Biochemist: The target is the transcriptional regulator MraZ from Verrucomicrobiales: MQYVLVNSKESNDIRLFAGTVQHTLDDNHRVTVPARWRFEGLSELFAVPDPRQPFLILLPDSELKKIVNDLETAEDVEPLVRRQFVRQLFSRATPCPLDRQGRLVLPYEICSGLGLRGEVMLAGGGSRIEVWRPENWYENQTKEENSFANTADRVGL

The starting design is a 92-residue minibinder: SNLDLLRRQLDQARQLHYGREPPLSYLSLFYMYAAYMLGQEDDPERSAKLKAALADFQEKRQEAAAIKDDDEKRAAVEEVLAAADKVIEIFE

In silico complex, binder last:
Amino acid sequence: MQYVLVNSKESNDIRLFAGTVQHTLDDNHRVTVPARWRFEGLSELFAVPDPRQPFLILLPDSELKKIVNDLETAEDVEPLVRRQFVRQLFSRATPCPLDRQGRLVLPYEICSGLGLRGEVMLAGGGSRIEVWRPENWYENQTKEENSFANTADRVGL
Amino acid sequence: SNLDLLRRQLDQARQLHYGREPPLSYLSLFYMYAAYMLGQEDDPERSAKLKAALADFQEKRQEAAAIKDDDEKRAAVEEVLAAADKVIEIFE
């Protein structure tokens, strides 16, 4: 059997996270996930720090599974590199269960390393939520402005 | 090293369980990674044993997650932890 575990028939129920919202972390490092992003059956998100940029990724389990499945079919990635990545991905992922009010505790050590304290920006990244320092979010938006405009021209936006 | 990751995930779940915190999210990670490792197994006899043990683990995990009574849920989680041990033993 060569199928990756994470092939789920429920994956066609894909949720897109769009928009941004600024939140204040409470004393317990909790953040409220906006109600519009809480699809039925969502009970947890998995926190993974971005390997290059200073933000935290929050993924539902379906997206974690999809990443592994997509990697296993990526012919341009060597099998050893795939296995090393999957091991690192699962090693870096920290589960964050949602409470009844839709709040989750961000992992303290990761937040400390990313400077996530006080106010944070929650940004919809399509298939994931991104958690940023607000200053870093706006700086990133400025850096990407020309690329967005150029690509928008190409796709007729 | 792959087996060490499974052991660490199980250890984290145990720490949460005995600390009276919900362990099931770490057991979700355990399931996903163990099933990935099962997909890498070439030996048909070991693969069959792993598939059966992992199916038993997942069934018990789902049953435990559905229990609302705290004492009953904690007892069910003990069964999930024991099933995870059996999965690790087969990988060894």
């Amino acid at each position: 059997m060569q199928y990756v575990l994470v092939n789920s028939k429920e994956s066609n129920d894909i949720r897109l996270f769009a928009g941004t919202v600024q939140h204040t972390l409470d004393d317990n490092h909790r953040v409220t996930v906006p109600a519009r992003w809480r699809f039925e059956g969502l009970s947890e998100l998995f926190a993974v720090p971005d390997p290059r940029q200073p933000f935290l990724i929050l993924l539902p389990d379906s997206e974690l599974k999809k990443i592994v499945n997509d990697l296993e079919t990526a012919e341009d990635v060597e099998p050893l590199v795939r296995r090393q990545f999957v091991r690192q991905l699962f090693s870096r992922a920290t589960p964050c269960p949602l409470d009844r009010q839709g709040r989750l505790v961000l992992p303290y050590e990761i937040c400390s390393g990313l400077g996530l304290r006080g106010e944070v920006m929650l940004a919809g990244g399509g298939s994931r939520i991104e958690v940023w320092r607000p200053e870093n979010w706006y700086e990133n938006q400025t850096k990407e402005e020309n690329s967005f405009a150029n690509t928008a021209d190409r796709v007729g936006l | 090293s792959n087996l060490d990751l499974l052991r660490r995930q199980l250890d984290q779940a145990r720490q949460l369980h005995y600390g009276r915190e919900p362990p099931l999210s770490y057991l979700s990670l355990f399931y996903m990674y163990a099933a990935y490792m099962l997909g890498q197994e070439d030996d048909p006899e070991r693969s069959a044993k792993l598939k059966a043990a992992l199916a038993d683990f997942q069934e018990k995990r789902q049953e435990a997650a559905a229990i609302k009574d705290d004492d009953e849920k904690r007892a069910a989680v003990e069964e999930v932890l024991a099933a995870a041990d059996k999965v690790i033993e087969i990988f060894e």

Where do they meet?

Structural biologist: The binder's second helix lies across a hydrophobic patch formed by target F46, L64, V68, V86, F90, A93 and P95, with its first helix alongside. Charged target residues ring the patch, including E44, D61, K65, E72, R83 and R87. All structures and outcomes here are computed predictions, untested by experiment.

Biochemist: Call the best design so far the template. What does the binder mutation S25→W do?

Structural biologist: It is predicted to impair binding severely. S25, on the second helix, hydrogen-bonds to target E44 and rests against P95. With tryptophan, no reliable binding mode emerges, perhaps because the ring has too little room.

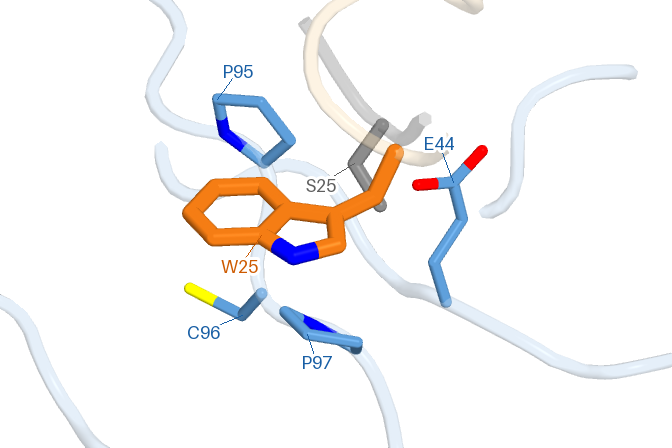
S25→W, with the old side chain gray, the new one orange, and target E44, P95, C96 and P97 blue. In every panel, a dashed line is a polar contact in that particular model; the text goes by what most predictions agree on, which may be fewer bonds.

Biochemist: And Y33→A, further along that helix?

Structural biologist: Predicted affinity is far lower. Y33 covers target V86, R87 and F90, and the alanine candidate cannot be placed with confidence. A methyl group probably leaves too much of that surface bare.

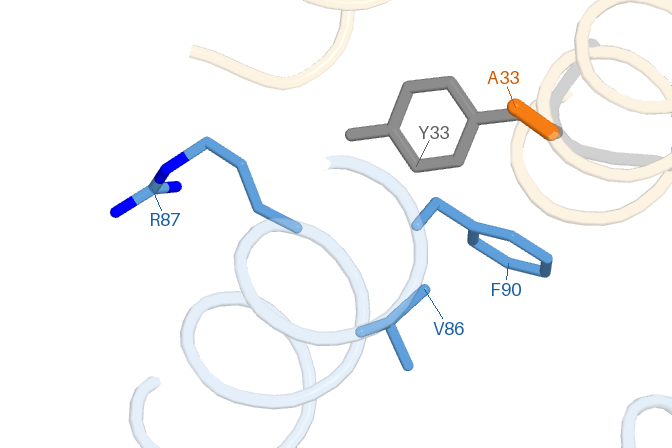
Y33→A beside target V86, R87 and F90.

Biochemist: How does Y26→Q fare?

Structural biologist: It is predicted to improve binding and becomes the template. Glutamine lies against target P95, as tyrosine does. Elsewhere, binder S25 gains packing against target E44, and the binder's S1 backbone hydrogen-bonds to target R87. However, binder R8 approaches that same positive charge and binder L29 loses target P95, so the contacts give no clear explanation.

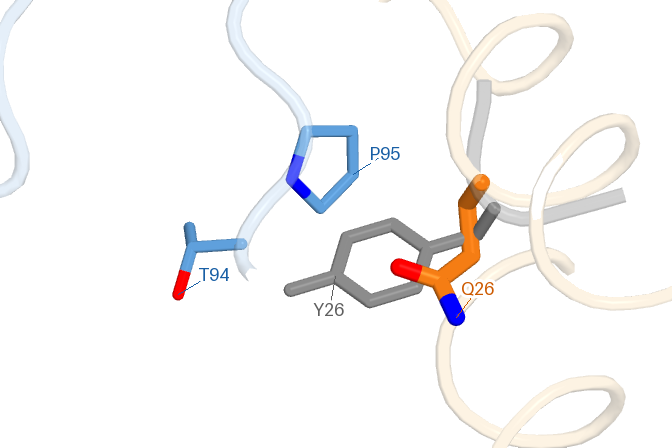
Y26→Q beside target T94 and P95.

Biochemist: What about S25→I on that template?

Structural biologist: The calculation strongly disfavors it. Serine hydrogen-bonds to target E44 and now nestles against P97; isoleucine yields no convincing complex. Like tryptophan, it adds bulk and removes the hydroxyl, and either change could be responsible.

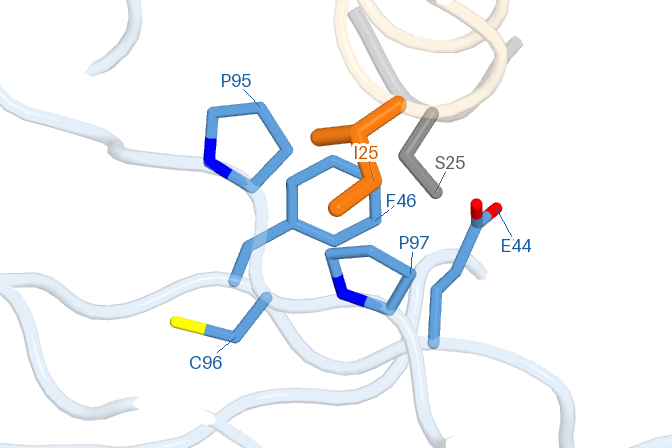
S25→I overlaid on the earlier design's pose, with target E44, F46, P95 and P97.

Biochemist: Suppose the candidate carries M32→F + Y36→F + Q40→I.

Structural biologist: It is expected to be a much weaker binder. In the template, M32 sits among target F46, D61, L64, K65 and F90. Binder Y36 contacts target V68 and V86 and hydrogen-bonds to E72, while binder Q40 only grazes target E72 and R83. The candidate's placement is uncertain, and no single mutation can be blamed.

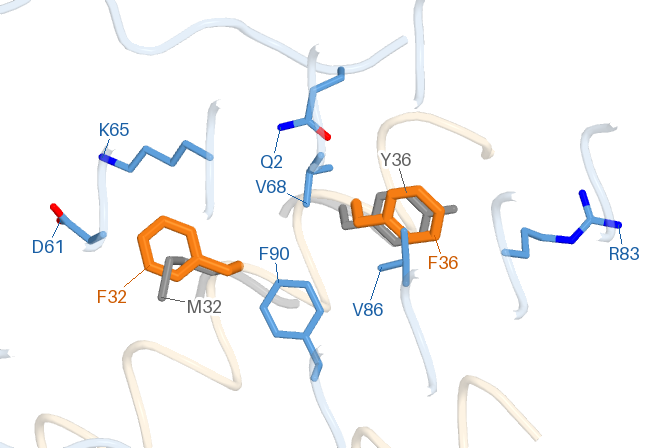
M32→F + Y36→F among target D61, K65, V68, V86 and F90.

Biochemist: What does M32→H do alone?

Structural biologist: Predicted affinity is lower. Histidine keeps target D61 and F90 and hydrogen-bonds to target Y3, but gives up F46, L64 and K65. Binder L29 also loses target A93. A rigid, polar ring seems to fit this partly hydrophobic spot less well than flexible methionine.

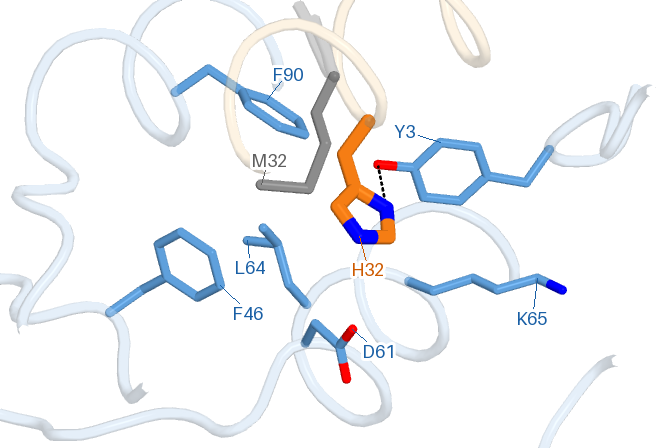
M32→H among target Y3, F46, D61, L64, K65 and F90.

Biochemist: And Y33→W?

Structural biologist: That is predicted to destabilize the complex. Tryptophan touches target V86, R87 and F90 just as tyrosine does, but binder L5 loses its contact with target R87. The larger ring may nudge the first helix away, though it costs less than alanine does here.

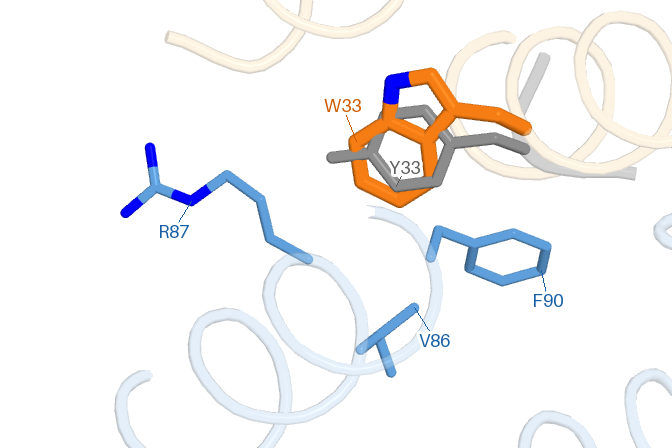
Y33→W against target V86, R87 and F90.

Biochemist: What happens with Y36→E?

Structural biologist: Binding is predicted to be greatly impaired. Tyrosine spans target V68, V86 and E72, whereas the glutamate candidate has no dependable pose. It plausibly sacrifices hydrophobic cover while bringing a negative charge near target E72.

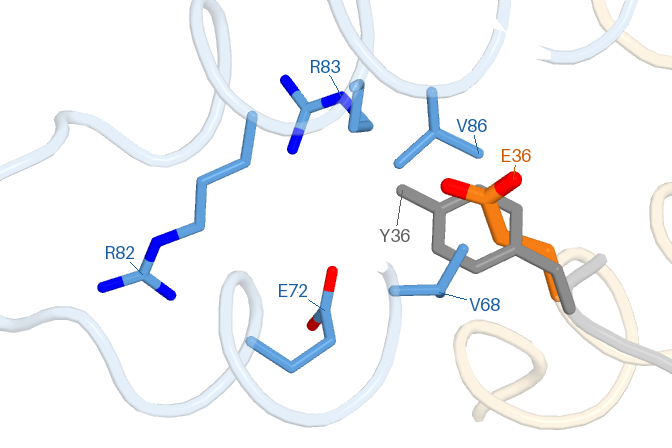
Y36→E superimposed on the earlier design's pose, with target V68, E72, R83 and V86.

Biochemist: How about L29→F?

Structural biologist: It is heavily disfavored by the calculation. Leucine sits on target F46, F90 and A93; phenylalanine keeps these and adds P95. Yet binder S1 and L5 both lose contact with target R87. Extra bulk in the middle may disturb the seating of the first helix, so a local gain in contact can mislead.

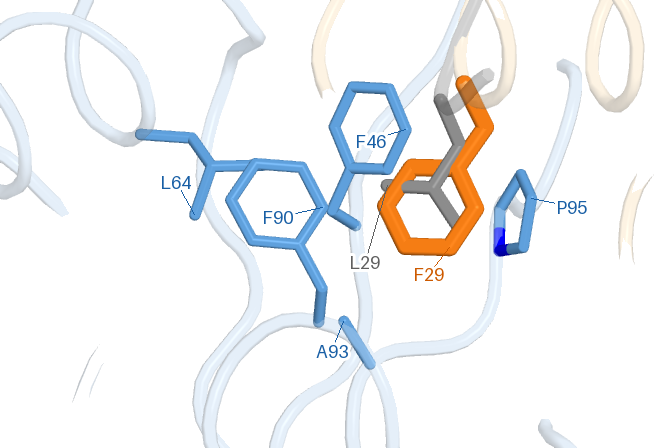
L29→F among target F46, L64, F90, A93 and P95.

Biochemist: What does N2→D do, on the first helix?

Structural biologist: It is predicted to stabilize the complex, and joins Q26 in the template. Asparagine merely brushes target R87, whereas aspartate forms a salt bridge with target R83. Matching this basic edge with a negative charge apparently outweighs the lost hydrogen bonds from binder S1 to target R87 and binder Y36 to target E72. Binder R8 also no longer crowds target R87.

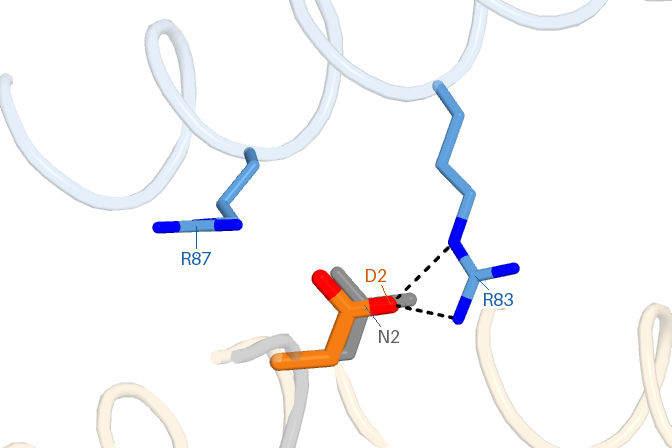
N2→D near target R83 and R87.

Biochemist: And S25→T + L29→V + Y33→R?

Structural biologist: Predicted affinity is much lower. These binder positions normally meet target E44, the F46 patch and V86, respectively, and no trustworthy arrangement remains. Threonine and valine are relatively poor helix formers, and arginine could repel target R87, but their effects cannot be separated.

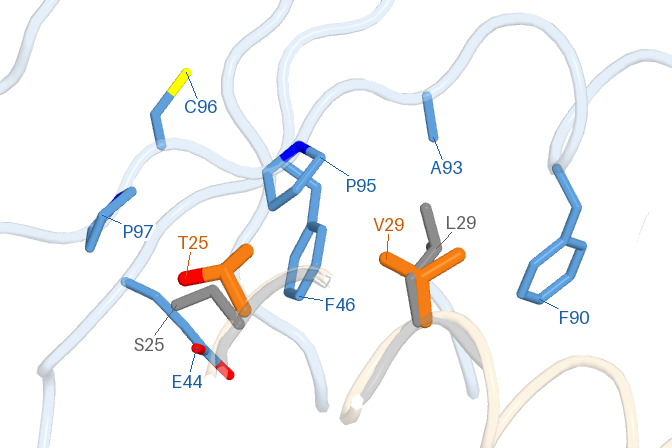
S25→T + L29→V laid over the earlier design's pose, with target E44, F46, F90, A93 and P97.

Biochemist: What of L5→D + Q26→F + L29→R?

Structural biologist: This candidate is expected to be a far weaker binder. Template L5 contacts target R87, F90 and S91, Q26 meets target P95, and L29 occupies the hydrophobic center. The mutated binder finds no clear placement, possibly because charges replacing the leucines are costly to bury.

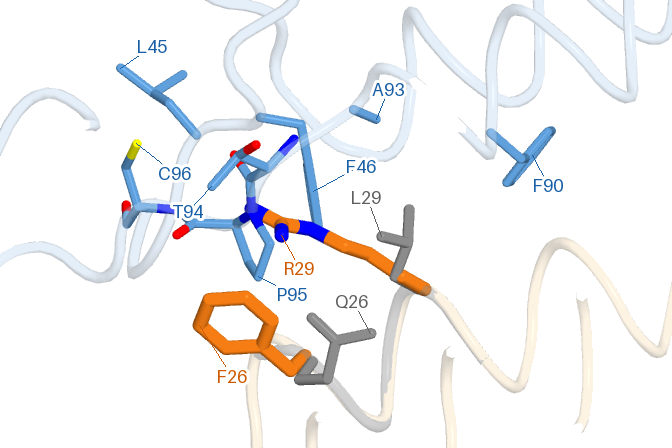
Q26→F + L29→R on the earlier design's pose, with target F46, F90, A93 and P95.

Biochemist: How does Q9→I + L29→Y + Y36→E compare?

Structural biologist: It is predicted to destabilize the complex severely. Binder Q9 only skims target F90, but L29 lies against it, and binder Y36 covers target V68 and V86. The new contacts cannot be established. Y36→E and an aromatic at position 29 each fare badly alone, so both are suspects.

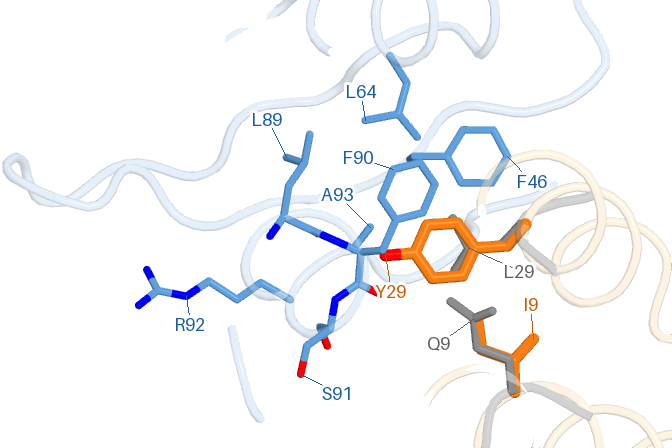
Q9→I + L29→Y overlaid on the earlier design's pose, with target F46, L64, F90 and A93.

Biochemist: And D2→Q + Q26→L + L29→Y?

Structural biologist: The calculation disfavors it sharply. The mutations remove the charge that pairs with target R83, alter the neighbor of target P95, and put a ring where leucine meets target F46 and F90. With no credible complex to inspect, their shares of the loss are unknown.

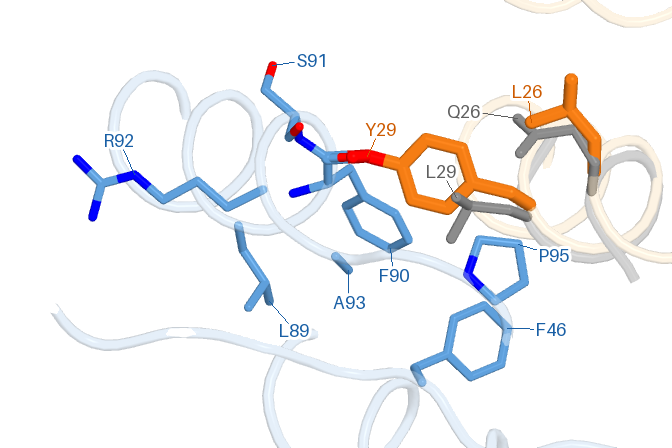
Q26→L + L29→Y near target F46, F90, A93 and P95.

Biochemist: What about D2→V by itself?

Structural biologist: Predicted affinity is far lower. Valine cannot replace aspartate's salt bridge to target R83, and the binder's position becomes uncertain. Since neutral asparagine is tolerated in earlier templates, a branched hydrophobic group may also be ill suited to this polar helix end.

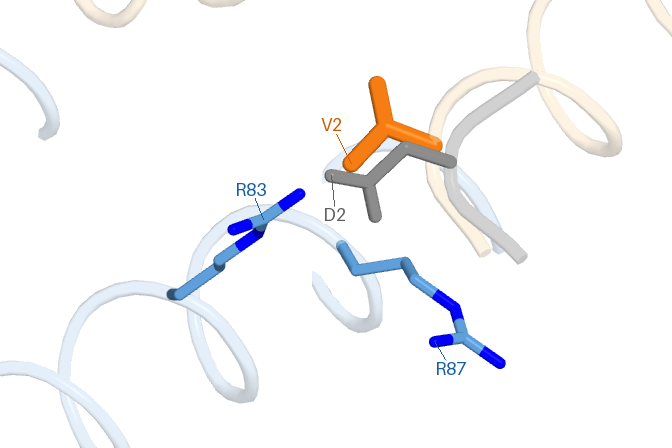
D2→V superimposed on the earlier design's pose, with target R83 and R87.

Biochemist: What comes of S28→T + M32→L + A35→E?

Structural biologist: This candidate is expected to be a stronger binder and becomes the template. Threonine keeps serine's hydrogen bond to target E44 and adds packing against E44 and F46. Leucine retains methionine's contacts with target D61, L64, K65 and F90, though not F46. Glutamate forms a salt bridge to target K65, where alanine has no lasting target contact.

Binder L29 also regains target P95, and binder Q40 hydrogen-bonds to target E72. Closer packing and charge pairing may both help, but no mutation can be credited individually.

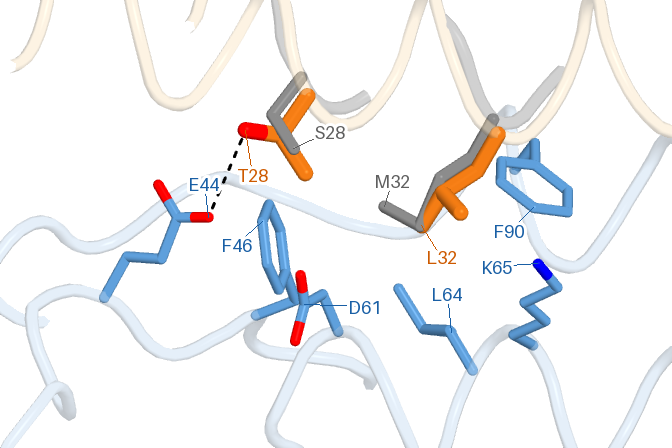
S28→T + M32→L among target E44, F46, D61, L64, K65 and F90.

Biochemist: From there, what does S1→E + L29→F + L32→D do?

Structural biologist: It is predicted to impair binding greatly. Binder E1, like serine, hardly reaches target R87. Binder F29 adds target L64, but binder T28 loses its hold on target E44 and F46. Binder D32 pairs with target K65, yet loses L64 and sits near the negative D61. Crowding and repulsion could both outweigh the new salt bridge.

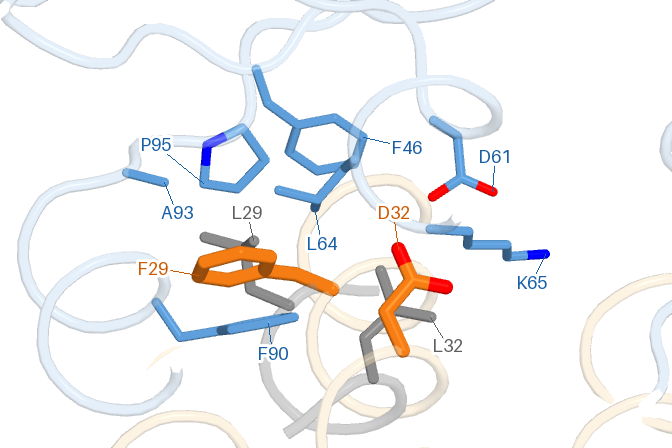
L29→F + L32→D among target F46, D61, L64, K65 and F90.

Biochemist: And D2→Q + T28→S + L32→K?

Structural biologist: Predicted affinity is much lower. Glutamine loses the salt bridges that template D2 now makes with target R83 and R87. Serine keeps the hydrogen bond to target E44 without threonine's packing. Lysine pairs with target D61 and touches F46, but leaves L64 and K65. Together, the losses appear to exceed the gains.

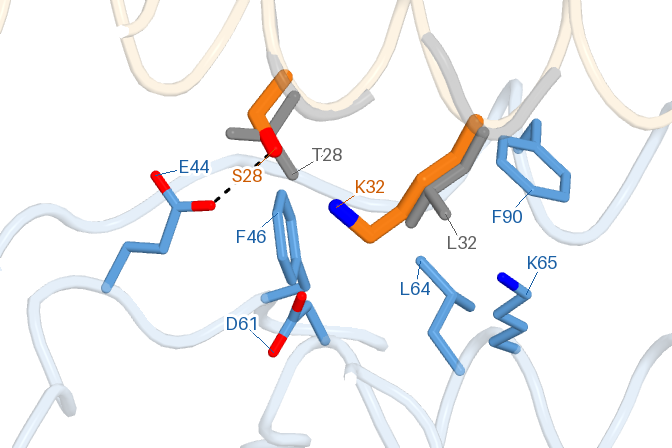
T28→S + L32→K among target E44, F46, D61, L64, K65 and F90.

Biochemist: Which design comes out best overall?

Structural biologist: The one carrying N2→D + Y26→Q + S28→T + M32→L + A35→E, with far higher predicted affinity than the start: SDLDLLRRQLDQARQLHYGREPPLSQLTLFYLYAEYMLGQEDDPERSAKLKAALADFQEKRQEAAAIKDDDEKRAAVEEVLAAADKVIEIFE

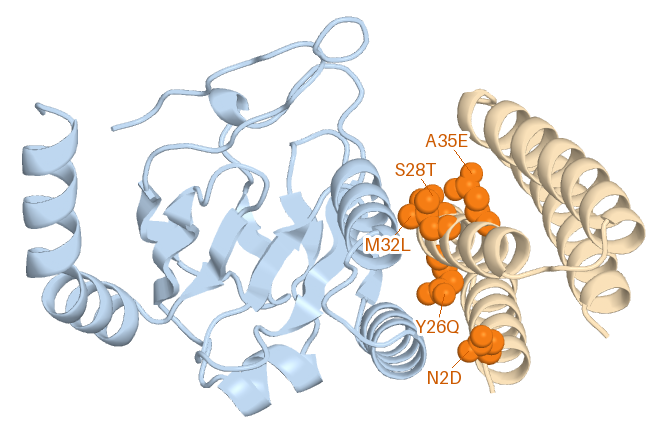
The final complex, with the target pale blue, the binder pale orange, and side chains that differ from the start as orange spheres.

Biochemist: So what does this target want from a binder?

Structural biologist: The predictions favor a closely fitted hydrophobic center: binder leucines at 5, 29 and 32 around target F90, and tyrosines at 33 and 36 over target V86. Facing target E44, they favor small hydroxyl-bearing residues, binder S25 and T28, with glutamine preferred to tyrosine at 26. At the rim, they favor acids opposite bases: binder D2 by target R83 and R87, and binder E35 by target K65. Support for T28, L32 and E35 comes as a group, and L5 is never varied alone.

They disfavor bulk at binder position 25, an aromatic ring at 29, alanine or tryptophan at 33, glutamate at 36 and valine at 2. Histidine at 32 is disfavored too, as are the combinations that put a charge there, even when it finds a salt-bridge partner.